# Fitting a nanobody to a helix and strand of a Woesearchaeota ATP-binding protein

This site asks a binder to cover greasy side chains while accommodating the charges around them. On the target, an ATP-binding protein from Candidatus Woesearchaeota, a helix and a neighboring strand present nonpolar surface edged by acidic and basic residues. Burying that surface pays, but stripping water from a charge is costly unless a partner takes its place. All structures and binding outcomes here are computational predictions, not measurements.

Target sequence: METLHQKSPSKMEIFTAIQVCYELNEDNRKREFAGLIGAMKRLRLTKGIILTYDQEDELKIGGKPVVIKPVWKWLVECSHNQ

Starting nanobody: QVQLVESGGGLVQPGGSLRLSCAASGIIFSTYSIGWYRQAPGKQRELVARSLDDGSTFYADSVKGRFTISRDNDKSTVYLQMNSLKPEDTAVYYCNIRNIDWETLDLDYSWGQGTQVTVSS

Residues are numbered sequentially along each chain, without an antibody scheme. In the starting model, the binder's CDR3 lays I100, W102 and L105 against the target helix bearing F33, A34 and I37, while its CDR2 covers the strand from D57 to K60. Each variant makes replacements in the best design so far and is compared with it.

## The CDR3 flank and CDR1

With L107->R/Y109->F in CDR3, predicted affinity is lower. The binder's L107 has no steady contact, while Y109 rests against the target's R29. The variant yields no reliable pose. A new positive charge near R29 could be unwelcome, but the loss of the tyrosine hydroxyl could also matter.

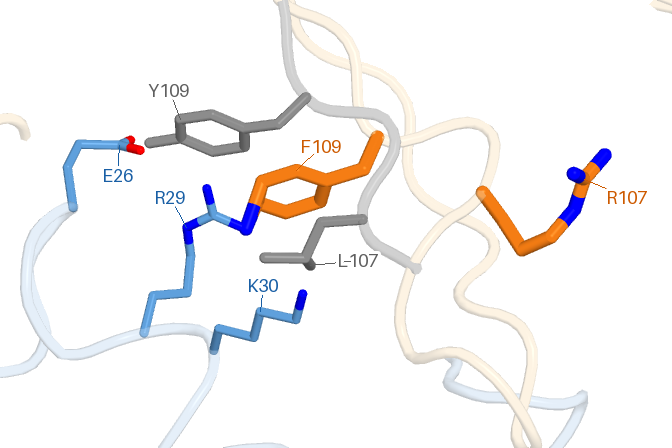
Y109->F and L107->R near the target's E26, R29 and K30, with old side chains gray, new ones orange and target residues blue. These views use one predicted model apiece and draw its polar contacts as dashes; the discussion ignores those that don't recur across predictions.

S33->I/I100->K, spanning CDR1 and CDR3, lowers predicted affinity. The binder's S33 makes no consistent contact, but I100 lies on the target's F33 and I61. The new complex cannot be modelled with confidence. Lysine plausibly suits that nonpolar patch poorly, though the isoleucine at 33 may share the blame.

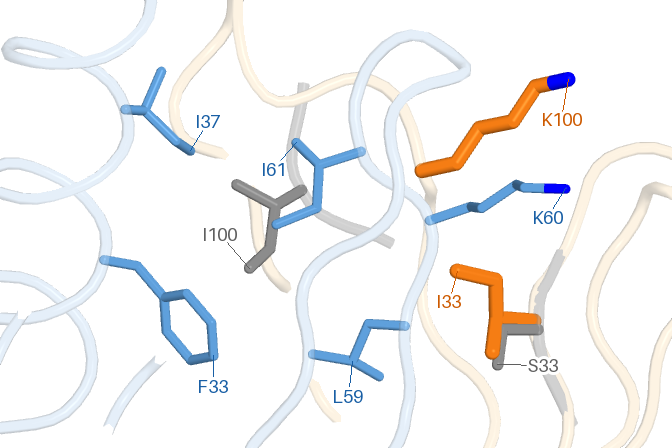
I100->K and S33->I, laid onto the earlier design's pose, with the target's F33, I37, L59, K60 and I61.

For S33->T alone, predicted affinity is lower. Threonine keeps the hydroxyl and adds only a methyl group, yet the binding pose becomes uncertain. Since the serine has no steady partner to lose, the contacts do not explain this.

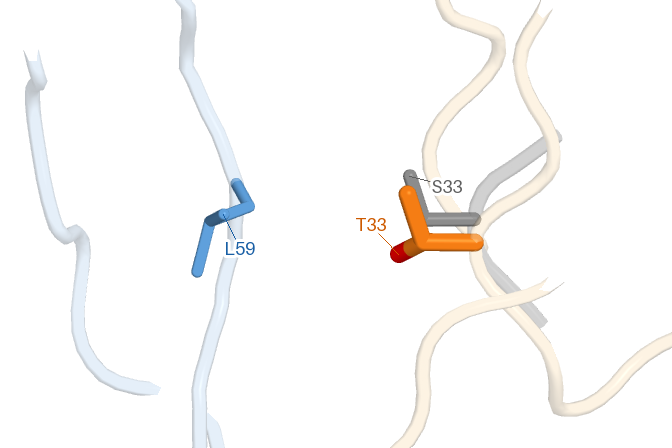
S33->T beside the target's L59.

## The acidic strand and the helix face

Pairing CDR2 and CDR3 in R50->K/I100->F gives lower predicted affinity. The binder's R50 forms a salt bridge with the target's D57 and leans on L59. Lysine keeps the charge but lacks arginine's flat, multipronged hydrogen-bonding group, while phenylalanine puts more bulk where I100 meets the target's F33 and I61. No dependable pose emerges to distinguish the effects.

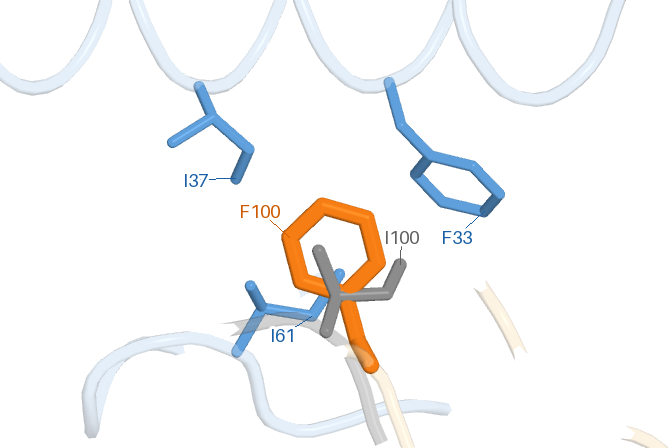
I100->F with the target's F33, I37 and I61.

E103->D/L105->N, both in CDR3, raises predicted affinity and becomes the best design so far. The binder's residue 103 only grazes the target's K41, before and after. N105 keeps the leucine's contact with the target's A34 but loses I37, and the binder's R50 now packs against D57 as well as pairing with it. These small shifts do not clearly account for the gain, and neither replacement can be credited separately.

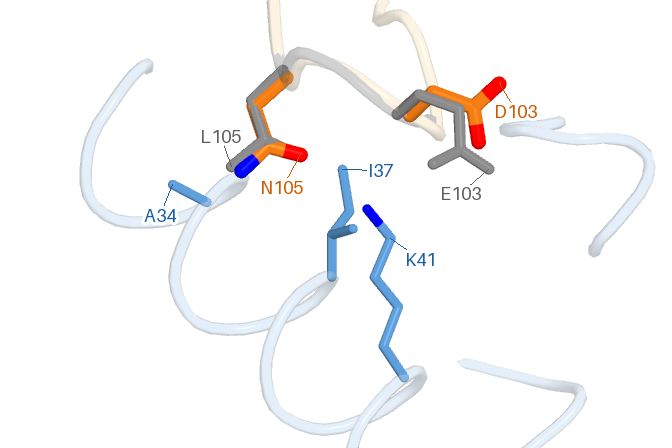
L105->N and E103->D near the target's A34, I37 and K41.

## CDR2 along the strand

Predicted affinity is much lower for D53->Y/F58->Y. The binder's D53 just brushes the target's K60, while F58 lies across E56, D57 and E58. The variant trades an acid near a lysine for a bulky ring and adds a hydroxyl to a ring already in contact. Either might disturb the fit, and the pose is too uncertain to say which.

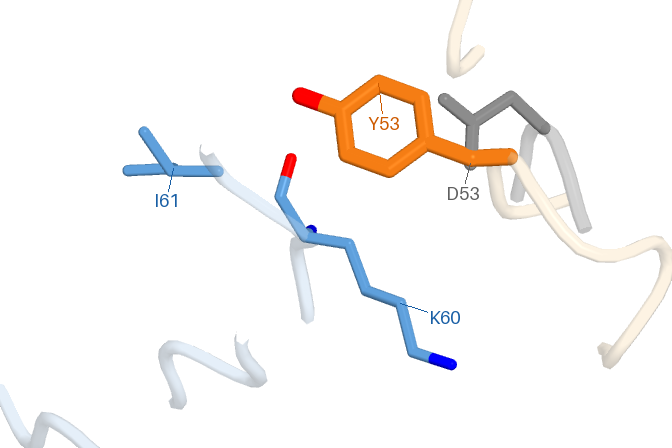
D53->Y, laid onto the earlier design's pose, near the target's K60 and I61.

L52->V/L107->K makes predicted affinity much lower. In the best design so far, the binder's L52 touches the target's L59, and L107 touches R29. The shorter valine may fail to reach the strand, and lysine would bring a like charge toward the arginine. Both are inferences, as the variant has no trustworthy pose.

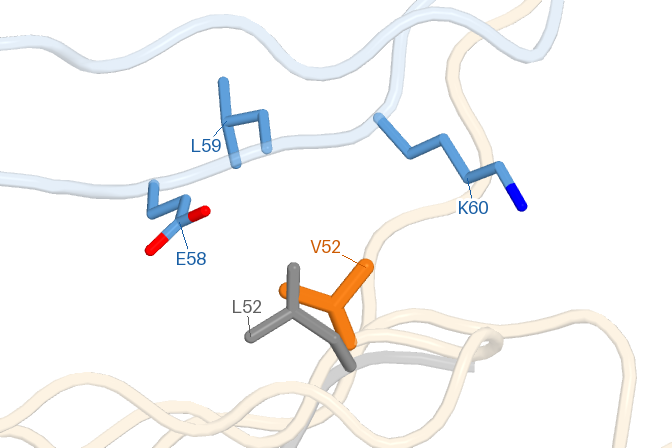
L52->V with the target's E58, L59 and K60.

With F58->N on its own, predicted affinity is much lower, and the model no longer places the binder reliably. The target's E56, D57 and E58 are all acidic, so a polar partner might seem natural. But their backbone and methylene groups also offer a packing surface, which a broad phenyl ring probably covers better than a small amide can.

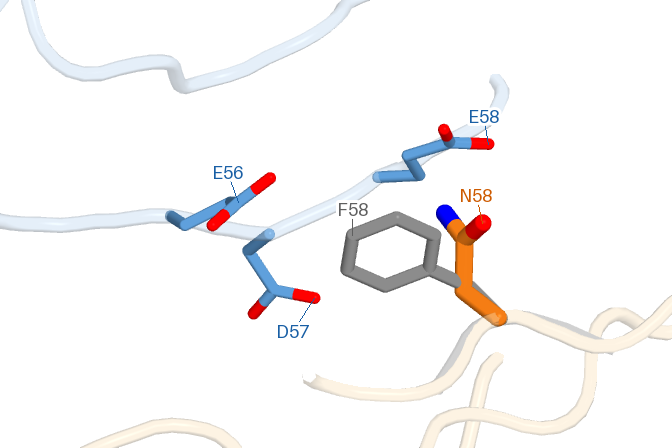
F58->N, laid onto the earlier design's pose, over the target's E56, D57 and E58.

## Around the target's R29 and L59

Y109->L in CDR3 brings lower predicted affinity. In the best design so far, the tyrosine both packs against and hydrogen-bonds to the target's R29. Leucine does neither and only skims the target's E26. Nonpolar bulk alone seems a poor substitute for a ring and hydroxyl beside this arginine.

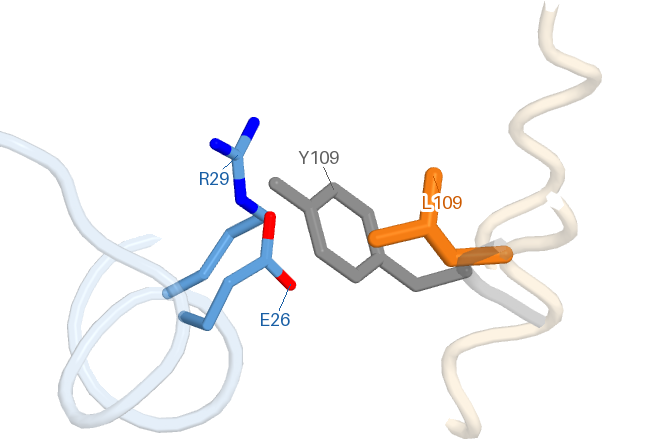
Y109->L near the target's E26 and R29.

For S33->I/L107->G, predicted affinity is much lower, with no settled pose. Glycine removes the side chain that touches the target's R29 and may loosen CDR3. Isoleucine adds branched bulk at a CDR1 position without a steady contact. Their contributions cannot be separated.

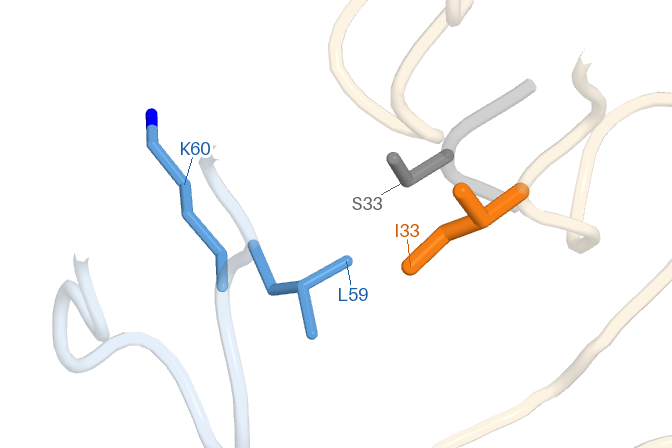
S33->I near the target's L59 and K60.

R50->N/R98->Y leaves predicted affinity much lower. Both binder arginines form salt bridges with the target's D57, and R98, in CDR3, also touches L59 and sits near the like charge of R29. The variant's pose is unresolved, but removing both positive partners from D57 at once is a plausible cost.

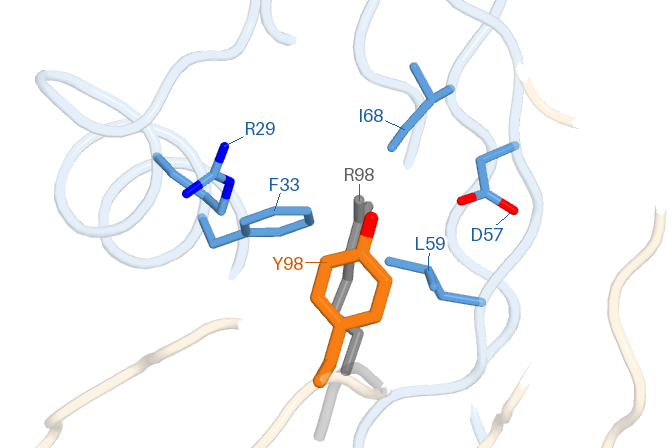
R98->Y, laid onto the earlier design's pose, among the target's R29, F33, D57, L59 and I68.

Trimming CDR1 with S33->A gives much lower predicted affinity and an uncertain pose. Again no steady target contact is at stake, so the contacts offer no explanation. With threonine also faring poorly, this position appears sensitive to more than added bulk.

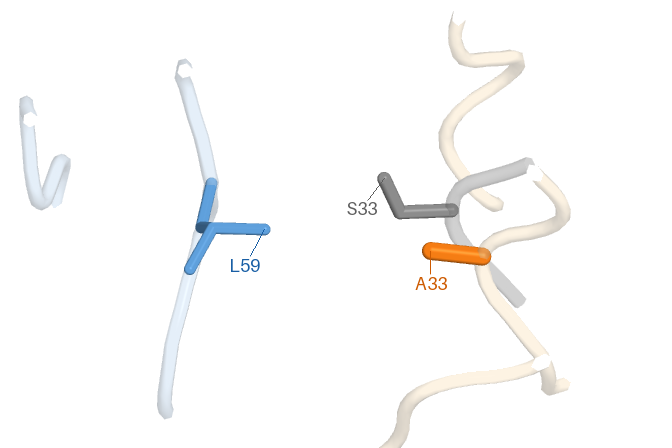
S33->A beside the target's L59.

## The patch at the target's F33 and I61

Under I100->R, predicted affinity is much lower. The isoleucine's packing on the target's F33 and I61 gives way to a complex that cannot be placed with confidence. Those side chains offer no countercharge, so burying arginine there is probably expensive, consistent with the earlier lysine variant.

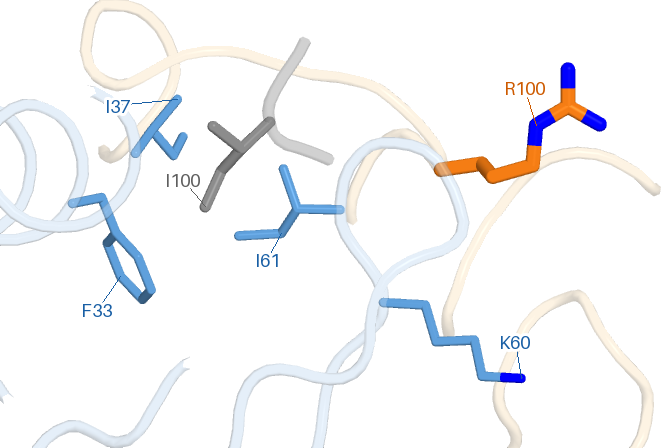
I100->R, laid onto the earlier design's pose, with the target's F33, I37, K60 and I61.

With I100->F/Y109->S, predicted affinity is about unchanged, and the pair is not carried forward. F100 keeps the target's F33 and I61 and extends to K30, A34 and I37, whereas S109 gives up R29 and merely brushes E26. Elsewhere, the binder's R98 gains a salt bridge to the target's E26 but leaves L59. In the framework, Y37 loses its hydrogen bond to the target's D57 and L47 its contact with E56, while the binder's D61 gains a backbone hydrogen bond with E56 at the price of bringing like charges together. Broader helix packing may be offsetting the losses.

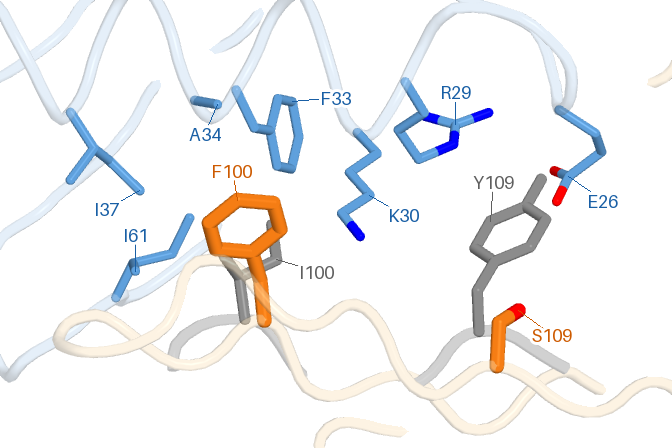
I100->F and Y109->S with the target's E26, R29, K30, F33, A34, I37 and I61.

I100->Y yields much lower predicted affinity and no convincing pose. Since phenylalanine can be accommodated, at least alongside S109, ring size is unlikely to be the whole story. The hydroxyl may lack a partner around the target's F33 and I61, although the two variants also differ at binder position 109.

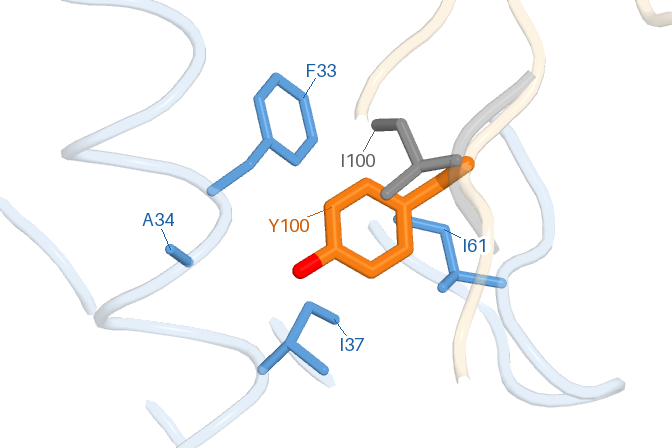
I100->Y with the target's F33, A34, I37 and I61.

## Between the strand and the helix

Predicted affinity is higher with S33->N/N105->L, which becomes the best design so far. The binder's N33 hydrogen-bonds to the backbone of the target's K60, a contact serine does not make. Leucine returns to 105 and regains the target's I37 alongside A34. Together these seem to outweigh the loss of the binder's D54 packing on K60 and of its Y109 hydrogen bond to R29, though neither replacement is isolated. The result also cautions against crediting N105 for the earlier gain.

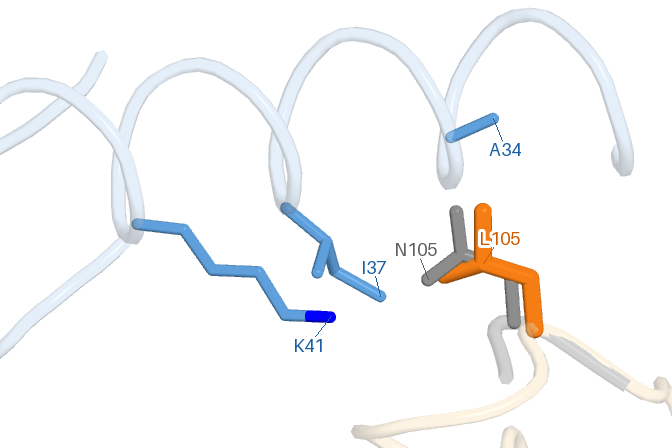
N105->L with the target's A34, I37 and K41.

R98->Y by itself makes predicted affinity much higher, and the tyrosine is carried forward. The arginine pairs with the target's D57, but holds a positive charge close to R29. Tyrosine gives up that salt bridge, hydrogen-bonds to R29, and packs against the target's R29, F33, L59 and I68. The binder's N33 now also touches L59, and the D54 and Y109 contacts lost in the previous step return.

The likely benefit is that a repulsion becomes a hydrogen bond while the ring fills nonpolar space between helix and strand. The binder's R50 remains to serve D57. That points to R50->N as the liability in the earlier pairing with Y98, although that variant also differed at binder positions 33 and 105.

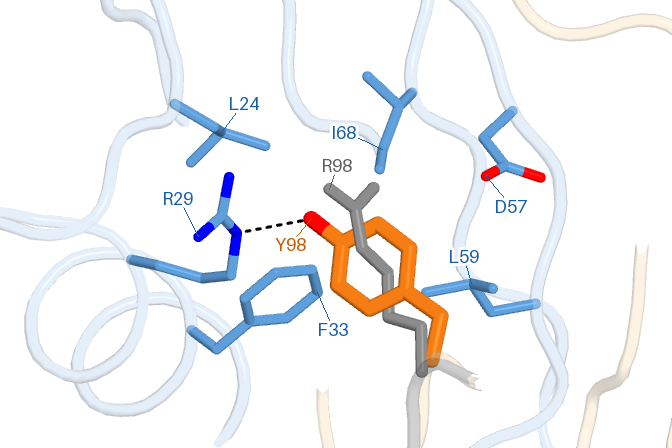
R98->Y among the target's L24, R29, F33, D57, L59 and I68.

For R50->Y/Y98->F, predicted affinity is much lower, and the pose becomes unreliable. Tyrosine at 50 removes the remaining salt bridge to the target's D57, while phenylalanine at 98 lacks the hydroxyl that can bond to R29. Either loss could matter, but every variant that replaces the binder's R50 has fared worse.

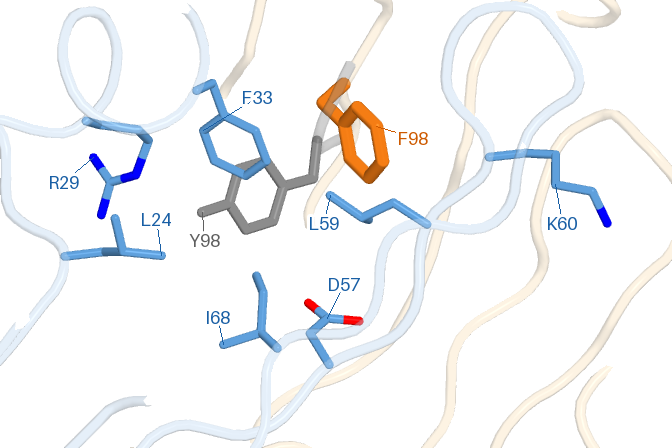
Y98->F, laid onto the earlier design's pose, with the target's L24, R29, F33, D57, L59, K60 and I68.

## The whole interface

The best design overall carries S33->N/R98->Y/E103->D. Its predicted affinity is much higher than that of the starting nanobody, and its interface is modelled with confidence.

Final sequence: QVQLVESGGGLVQPGGSLRLSCAASGIIFSTYNIGWYRQAPGKQRELVARSLDDGSTFYADSVKGRFTISRDNDKSTVYLQMNSLKPEDTAVYYCNIYNIDWDTLDLDYSWGQGTQVTVSS

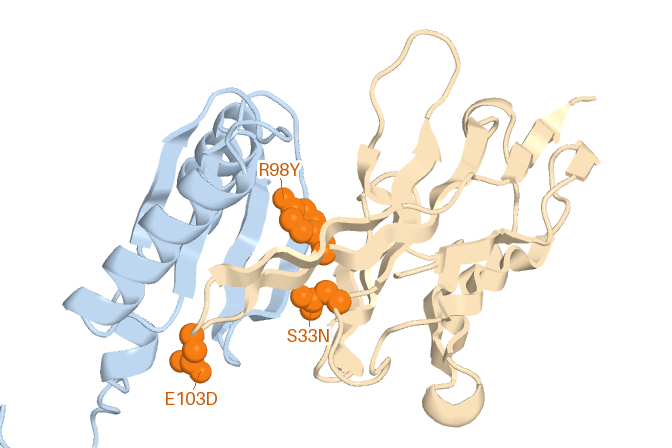
The final complex, with the target pale blue, the binder pale orange and side chains that differ from the start as orange spheres.

## What this target wants

Against the helix, the predictions favor nonpolar side chains from CDR3. The binder's I100 covers the target's F33, I37 and I61, and L105 covers A34 and I37. Its W102, never varied, reaches across the target's I37, M40, K41, I61, G62 and K64. The clearest single gain comes from tyrosine at binder position 98, which combines packing with a hydrogen bond to the target's R29. The binder's L107 and Y109 also lie against that arginine.

Along the strand, the predictions favor keeping the binder's R50 opposite the target's D57, supported by a hydrogen bond from framework Y37, with L52 and F58 supplying packing. Asparagine at binder position 33 reaches the target's K60 backbone. The binder's D54 and D61, both unvaried, pair with the target's K60 and K73 respectively.

The predictions argue against a charge or tyrosine at binder position 100, a small amide at 58, leucine at 109, and alanine or threonine at 33. Positive charge near the target's R29 also looks unfavorable, as does replacing the binder's R50, though the evidence for the latter comes only from paired replacements.